Interviewer: How does a binder grip a surface where oily side chains sit among positively charged and polar ones? That is the problem posed by this site on large ribosomal subunit protein mL53 from Onygenales.

The target sequence is: MSIPLHTITSLRTTFSPFSPFSKSCRLFISLLQNPSTANPASPTHINIDITQLPRGSKQLPEMTVGFKGGKELRLEVGRLRMGFKDVVEEVGRIGRLLAKEESLKGDGQRGNTGSS

The starting minibinder, 93 residues long, is: SPPTRKESIEIFKEHIKLLEKYIKNFPEGMFEELAKAYEKYGHGFRADTARNLEIDYKNLVKKLGSKKKAQKEIKEDLRIMVQWHKEAIEVLK

Structure prediction before any mutation:
Amino acid sequence: MSIPLHTITSLRTTFSPFSPFSKSCRLFISLLQNPSTANPASPTHINIDITQLPRGSKQLPEMTVGFKGGKELRLEVGRLRMGFKDVVEEVGRIGRLLAKEESLKGDGQRGNTGSS
Amino acid sequence: SPPTRKESIEIFKEHIKLLEKYIKNFPEGMFEELAKAYEKYGHGFRADTARNLEIDYKNLVKKLGSKKKAQKEIKEDLRIMVQWHKEAIEVLK
Repeated sequence: MSIPLHTITSLRTTFSPFSPFSKSCRLFISLLQNPSTANPASPTHINIDITQLPRGSKQLPEMTVGFKGGKELRLEVGRLRMGFKDVVEEVGRIGRLLAKEESLKGDGQRGNTGSS
Repeated sequence: SPPTRKESIEIFKEHIKLLEKYIKNFPEGMFEELAKAYEKYGHGFRADTARNLEIDYKNLVKKLGSKKKAQKEIKEDLRIMVQWHKEAIEVLK
């Protein structure tokens, strides 16, 4: 299973933890987290910002995924009734498109001597 | 690096084991223990959820007038969490 999670730099999400529509948000957070991605000093850090809604809130869950290069993908998972597979598939599609765009630019960014 | 699929599956399994422990027993301090267990792996969201669940429990005790009834409700939330982790494992395999 090729999920290009390495292209992700951030996640902002809002949901109620036990709403049926929030499951995909909760599970996607778990895919992103380990000690390395949680560490702000790590080069693989993923900034995860979560707003937890009270039980019974009528606000629908959503998430915004940030990628390397600054592109963002907003997923209205509650309104669109996106399950976990739907989220993974859409994030994966965008990540692969971004990797393809980088390749097509003739990717000469490796080995930059002007910075570390 | 982000977690590999194998690493994510093992983390989910560890969390299931812990949740099932609390479903079987409802020890004092379980919410803070659960929160600290999540923090160990950098799972701040789940740690916050565990602490919020304690607030829910205390409110349920007041609403229902019974610790046993409140514990039953919270155990159902824990079962839902276990089910969702199992579903994620099946997708990740």

Designer: It has to cover the nonpolar groups while leaving the polar ones with water or a partner. Every structure and change in binding here is computed from modelled interfaces, not measured.

Interviewer: The first trial changes the binder by P to L at position 3, F to E at position 45 and W to E at position 84. What happens?

Designer: Predicted binding is about unchanged, so the starting design stays. Binder F45 lay against target F15, R26, I29, I50 and Q52, whereas E45 keeps only I50. However, the binder shifts, its E84 forms a salt bridge with target R26, and its L3 meets target I3, L5 and L31. These gains may offset the loss.

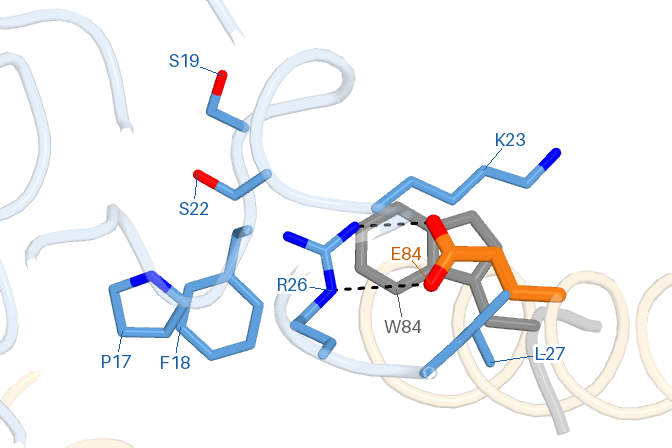
W to E at position 84 near target K23, R26 and L27, with the old side chain gray, the new one orange and target residues blue. Here and below, any dashes link polar atoms that lie close in one sampled model; the text goes by what most predictions agree on, which may be fewer bonds.

Interviewer: What about D to Q at position 56, in helix 3?

Designer: The replacement is predicted to be neutral and is not kept. It trades a salt bridge with target R55 for contact with target F18, suggesting that this charge pair is dispensable.

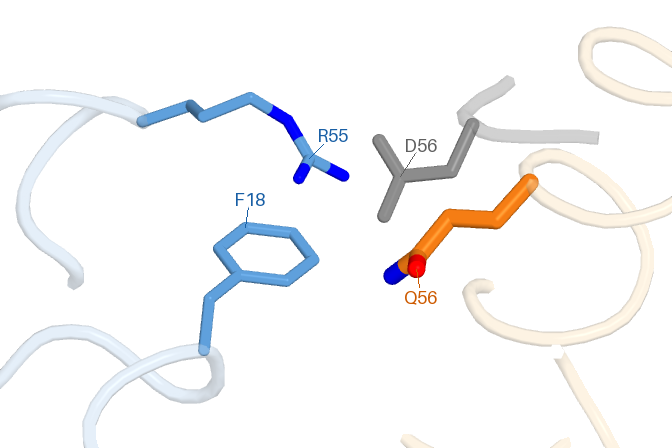
D to Q at position 56, with target F18 and R55.

Interviewer: And R to Y at position 5, with G to P at position 44?

Designer: Predicted affinity is about the same, and neither is retained. Both old residues only grazed the target. Binder Y5 now reaches target S2, I3 and L31, and binder P44 meets target Q33 and A38, but contacts disappear elsewhere.

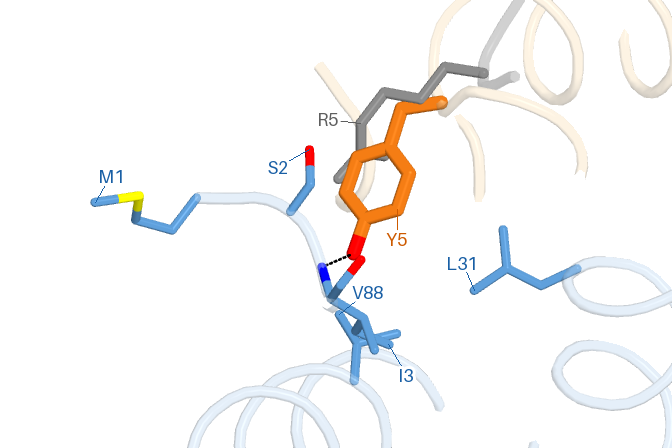
R to Y at position 5, with target S2, I3 and L31.

Interviewer: What comes of D to L at position 48 and D to N at position 77?

Designer: The pair is predicted to be very harmful, and no reliable bound arrangement emerges. Binder D48 only brushed target Q52, while binder D77 touched target F18 and paired with R55. Losing that salt bridge may matter, but the trial does not isolate it.

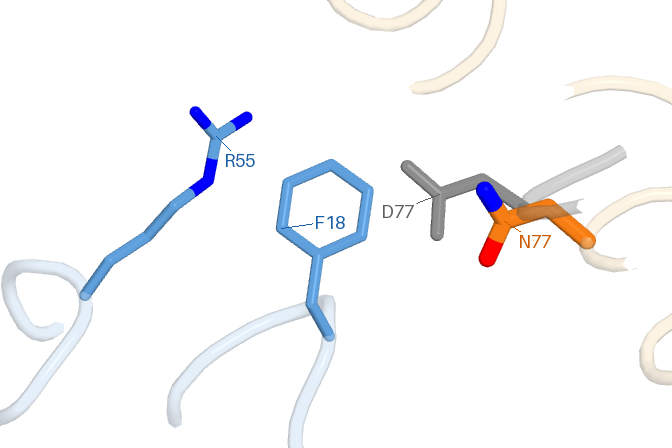
D to N at position 77, with target F18 and R55.

Interviewer: Take E to Y at position 7, F to L at position 12 and L to R at position 92.

Designer: Together they are predicted to be harmless, without earning a place. Binder position 7 stays out of contact, position 12 loses target S30, and position 92 exchanges target L31 for a hydrogen bond to the backbone of Q33. The binder settles differently, with no net benefit.

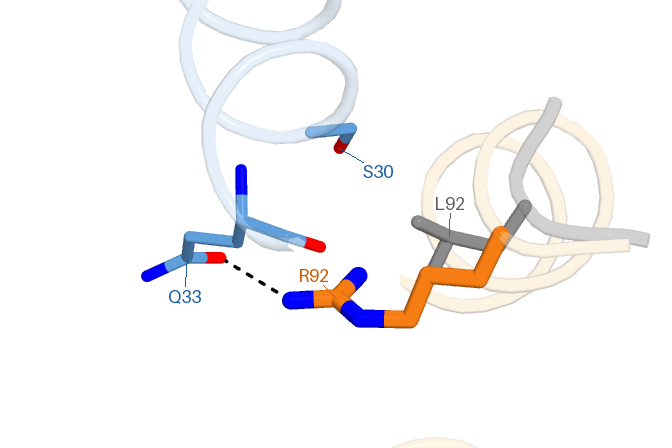
L to R at position 92 near target S30 and Q33, with the old binder overlaid on the new pose.

Interviewer: How about S to N at position 1, T to S at position 4 and G to H at position 44?

Designer: This variant is predicted to bind much more tightly and becomes the best design so far. The replaced residues hardly explain it: binder N1 and S4 have no lasting contacts, and H44 only skims target Q33 and A38. Elsewhere, binder F45 gains target P17 and a backbone hydrogen bond to Q52, and binder I80 reaches target F18, so the benefit may be indirect.

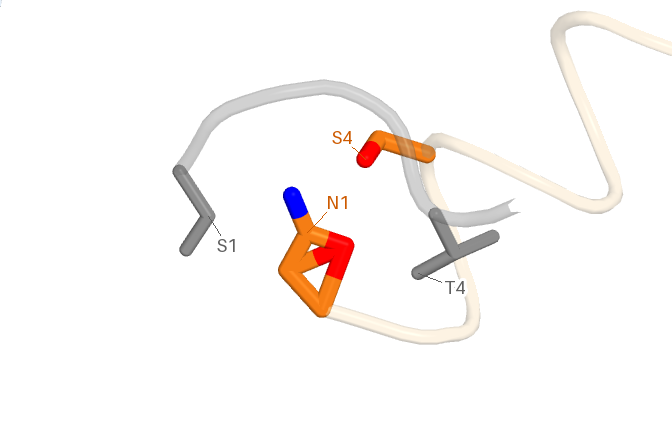
S to N at position 1 and T to S at position 4, with the old binder overlaid on the new pose.

Interviewer: On that background, what do D to A at position 56 and A to R at position 88 do?

Designer: Predicted binding is greatly reduced. Binder A56 touches target R55 without the salt bridge, and position 88 loses its light contact with target L27 and S30. Since glutamine was tolerated at position 56, the missing bridge alone is an unlikely cause. Arginine may fit poorly where a small alanine sat.

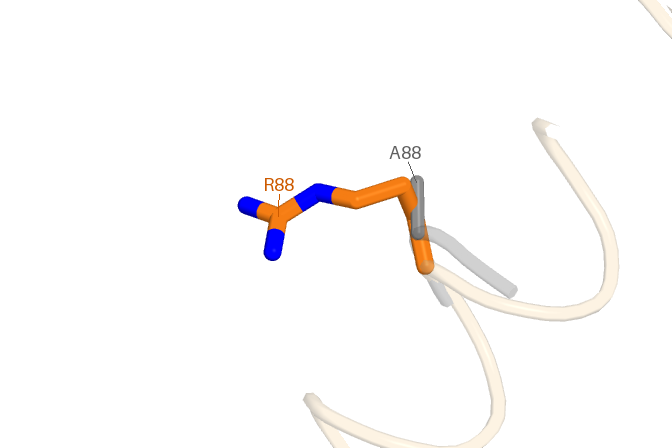
A to R at position 88, with the old binder overlaid on the new pose.

Interviewer: Next is P to S at position 27, with I to M at position 80.

Designer: Predicted affinity is higher, and both join the best design so far. Binder position 27 has no steady target partner before or after, while M80, like isoleucine, rests on target F18. Flexible methionine may fit that ring better, though either replacement could be responsible.

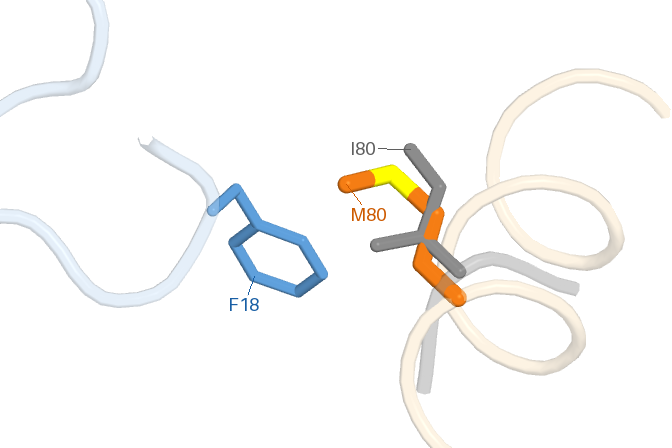
I to M at position 80, with target F18.

Interviewer: What of F to Y at position 45, E to W at position 87 and A to T at position 88?

Designer: That design is predicted to bind more weakly. Binder Y45 loses target P17 and R26, and binder W87 cannot make glutamate's salt bridges to target K23 and R26. A new hydrogen bond from binder T88 to target S30 apparently fails to compensate.

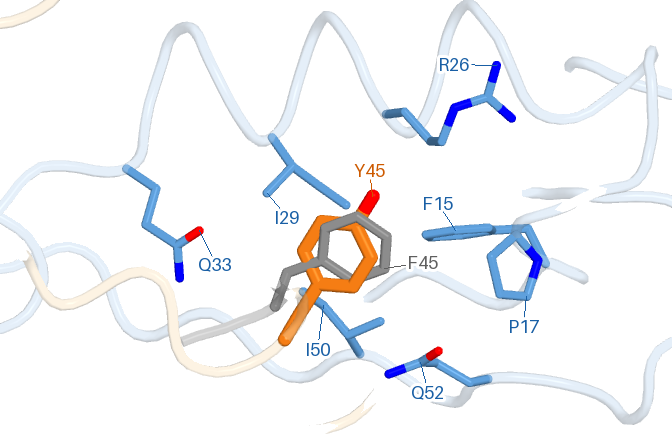
F to Y at position 45, with target F15, I29, I50 and Q52.

Interviewer: And P to L at position 2, L to F at position 53 and L to I at position 92?

Designer: The combination is predicted to be strongly deleterious. Binder position 2 loses target S36, although I92 sits closer against target L31. Binder F53 still meets target F18, but binder T49 and M81 no longer do, so the larger ring may crowd out its neighbours.

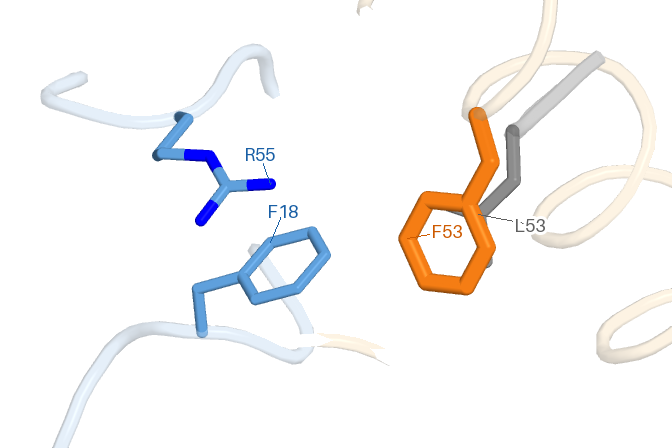
L to F at position 53, with target F18 and R55.

Interviewer: What follows from P to S at position 3 and A to G at position 88?

Designer: Predicted affinity is far lower. Binder position 3 lets go of target P35, and position 88 grazes target F84 instead of L27 and S30. The binder moves, taking its M80 and W84 off target F18. Both replacements add backbone freedom, which could loosen the opening loop and helix 4.

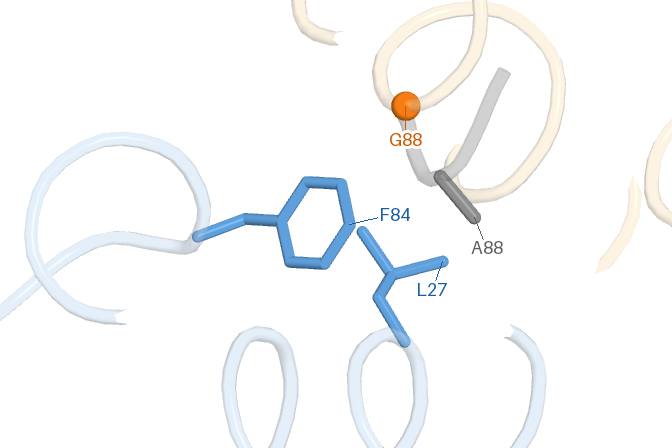
A to G at position 88 near target L27 and F84, with the old binder overlaid on the new pose.

Interviewer: How does H to Q at position 15 fare?

Designer: It is predicted to be highly beneficial and is carried into the best design so far. Neither residue at this helix 1 position makes steady contact with the target, so contacts do not explain the gain. An effect on the binder's own fold is one possibility.

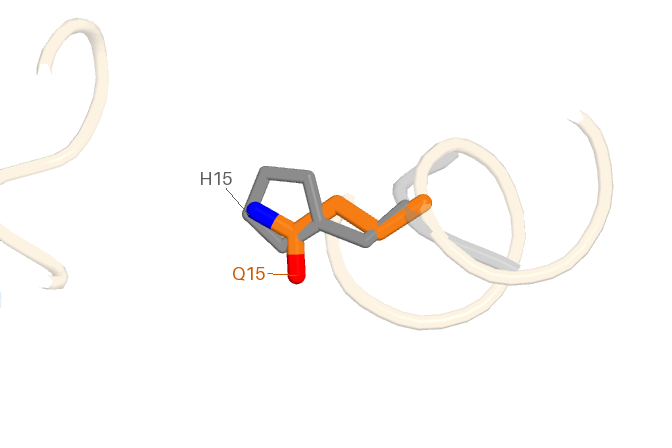
H to Q at position 15, with no target residue near enough to show.

Interviewer: Consider P to K at position 3, Y to L at position 41 and G to R at position 42.

Designer: Predicted binding is sharply reduced. Binder positions 3 and 41 both lose target N34 and P35, while binder R42 only skims the surface. Binder F45 also loses target R26. The blame cannot be assigned to one replacement.

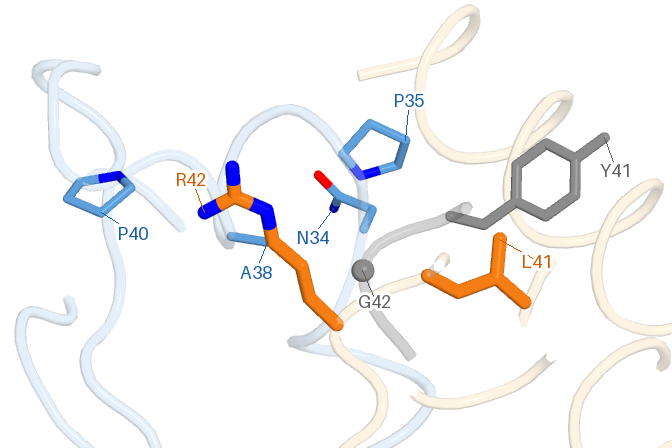
G to R at position 42 and Y to L at position 41, with target N34, P35, A38 and P40.

Interviewer: What about M to G at position 81?

Designer: The variant is predicted to bind far more weakly. Methionine helped cover target F18, and glycine has no side chain to do so. Glycine may also destabilize the binder's helix 4.

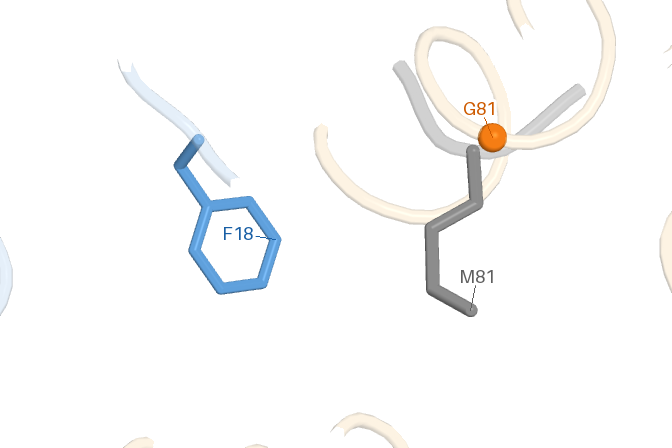
M to G at position 81, with target F18.

Interviewer: And T to Y at position 49?

Designer: This is predicted to be very harmful, leaving no dependable model of the complex. Threonine both touched target F18 and hydrogen-bonded to target Q52. Tyrosine also carries a hydroxyl, but on a ring that is probably too large for this spot.

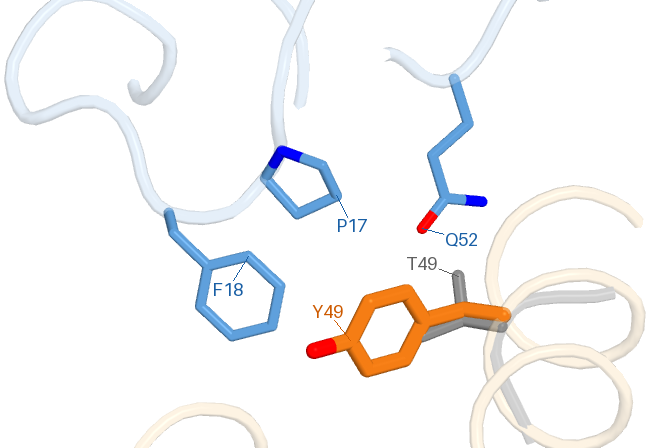
T to Y at position 49, with target P17, F18 and Q52.

Interviewer: What does F to M at position 45 do?

Designer: Predicted affinity is much lower. Methionine still lies against target F15, I29 and I50, but no longer against P17, R26 and Q52, although its backbone bonds to Q52. The broad ring probably fills this patch better. Glutamate was tolerated here, but only with other replacements and a shifted pose that may have compensated.

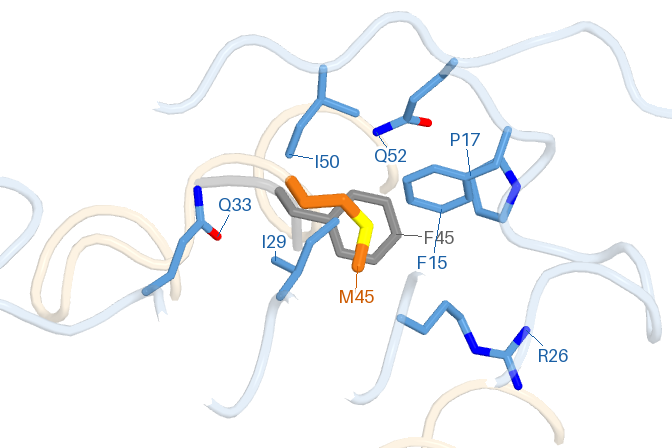
F to M at position 45, with target F15, P17, R26, I29 and I50.

Interviewer: How about Y to Q at position 41 with D to S at position 48?

Designer: Predicted binding is greatly reduced, and the binder's placement becomes uncertain. Its Y41 only brushed target N34 and P35, and its D48 target Q52, which hardly explains so large a drop. They may help shape the binder itself.

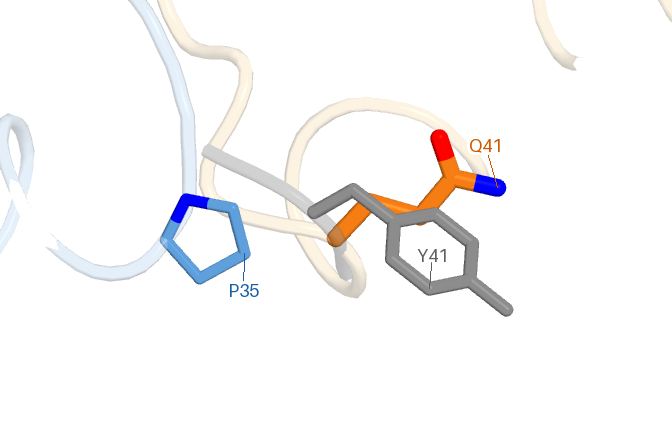
Y to Q at position 41, with target P35.

Interviewer: And D to E at position 77, M to L at position 81 and E to M at position 87?

Designer: The set is predicted to be strongly deleterious, with no trustworthy bound structure to inspect. Binder D77 and E87 paired with target R55 and K23, respectively, and binder M81 covered target F18. Altered reach, altered shape or lost charge could each contribute.

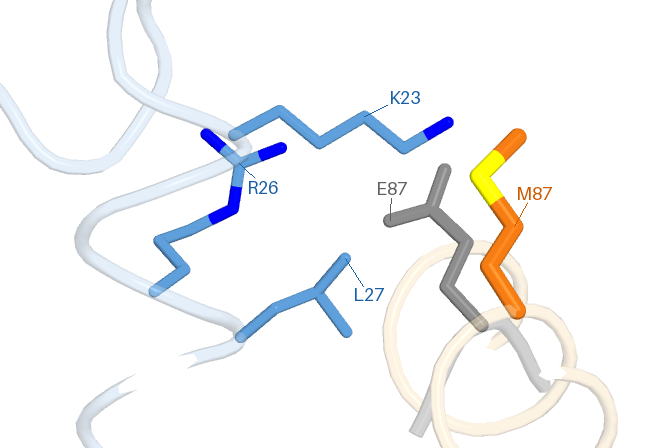
E to M at position 87 near target K23, R26 and L27, with the variant overlaid on the earlier design's pose.

Interviewer: Which design is best overall?

Designer: The one combining S to N at position 1, T to S at position 4, H to Q at position 15, P to S at position 27, G to H at position 44 and I to M at position 80. It is predicted to bind much more tightly than the start, with a confidently modelled interface.

Its sequence is: NPPSRKESIEIFKEQIKLLEKYIKNFSEGMFEELAKAYEKYGHHFRADTARNLEIDYKNLVKKLGSKKKAQKEIKEDLRMMVQWHKEAIEVLK

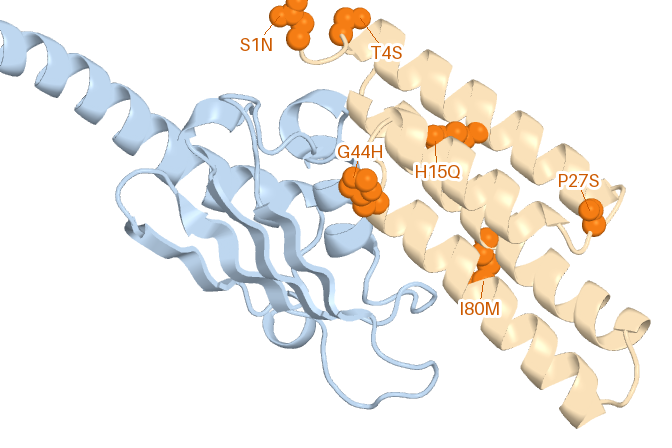
The whole final complex, with the target pale blue, the binder pale orange and side chains that differ from the start as orange spheres.

Interviewer: So what does this target want from a binder?

Designer: The predictions favor nonpolar coverage from helices 3 and 4. Binder F45 spreads its ring over the patch around target F15, I29 and I50, while binder L53, M80, M81 and W84 surround target F18. Between them, binder position 49 suits a small hydrogen-bonding residue such as threonine. Acidic binder D77 and E87 meet target R55 and K23, though neither was changed alone, whereas the charge at binder position 56 appears optional. Away from the interface, binder Q15 is favored over histidine.

They argue against bulk at binder position 49, glycine at 81 and methionine at 45. With less certainty, because those replacements came in groups, they also favor leaving binder Y41, D48 and the small A88 in place.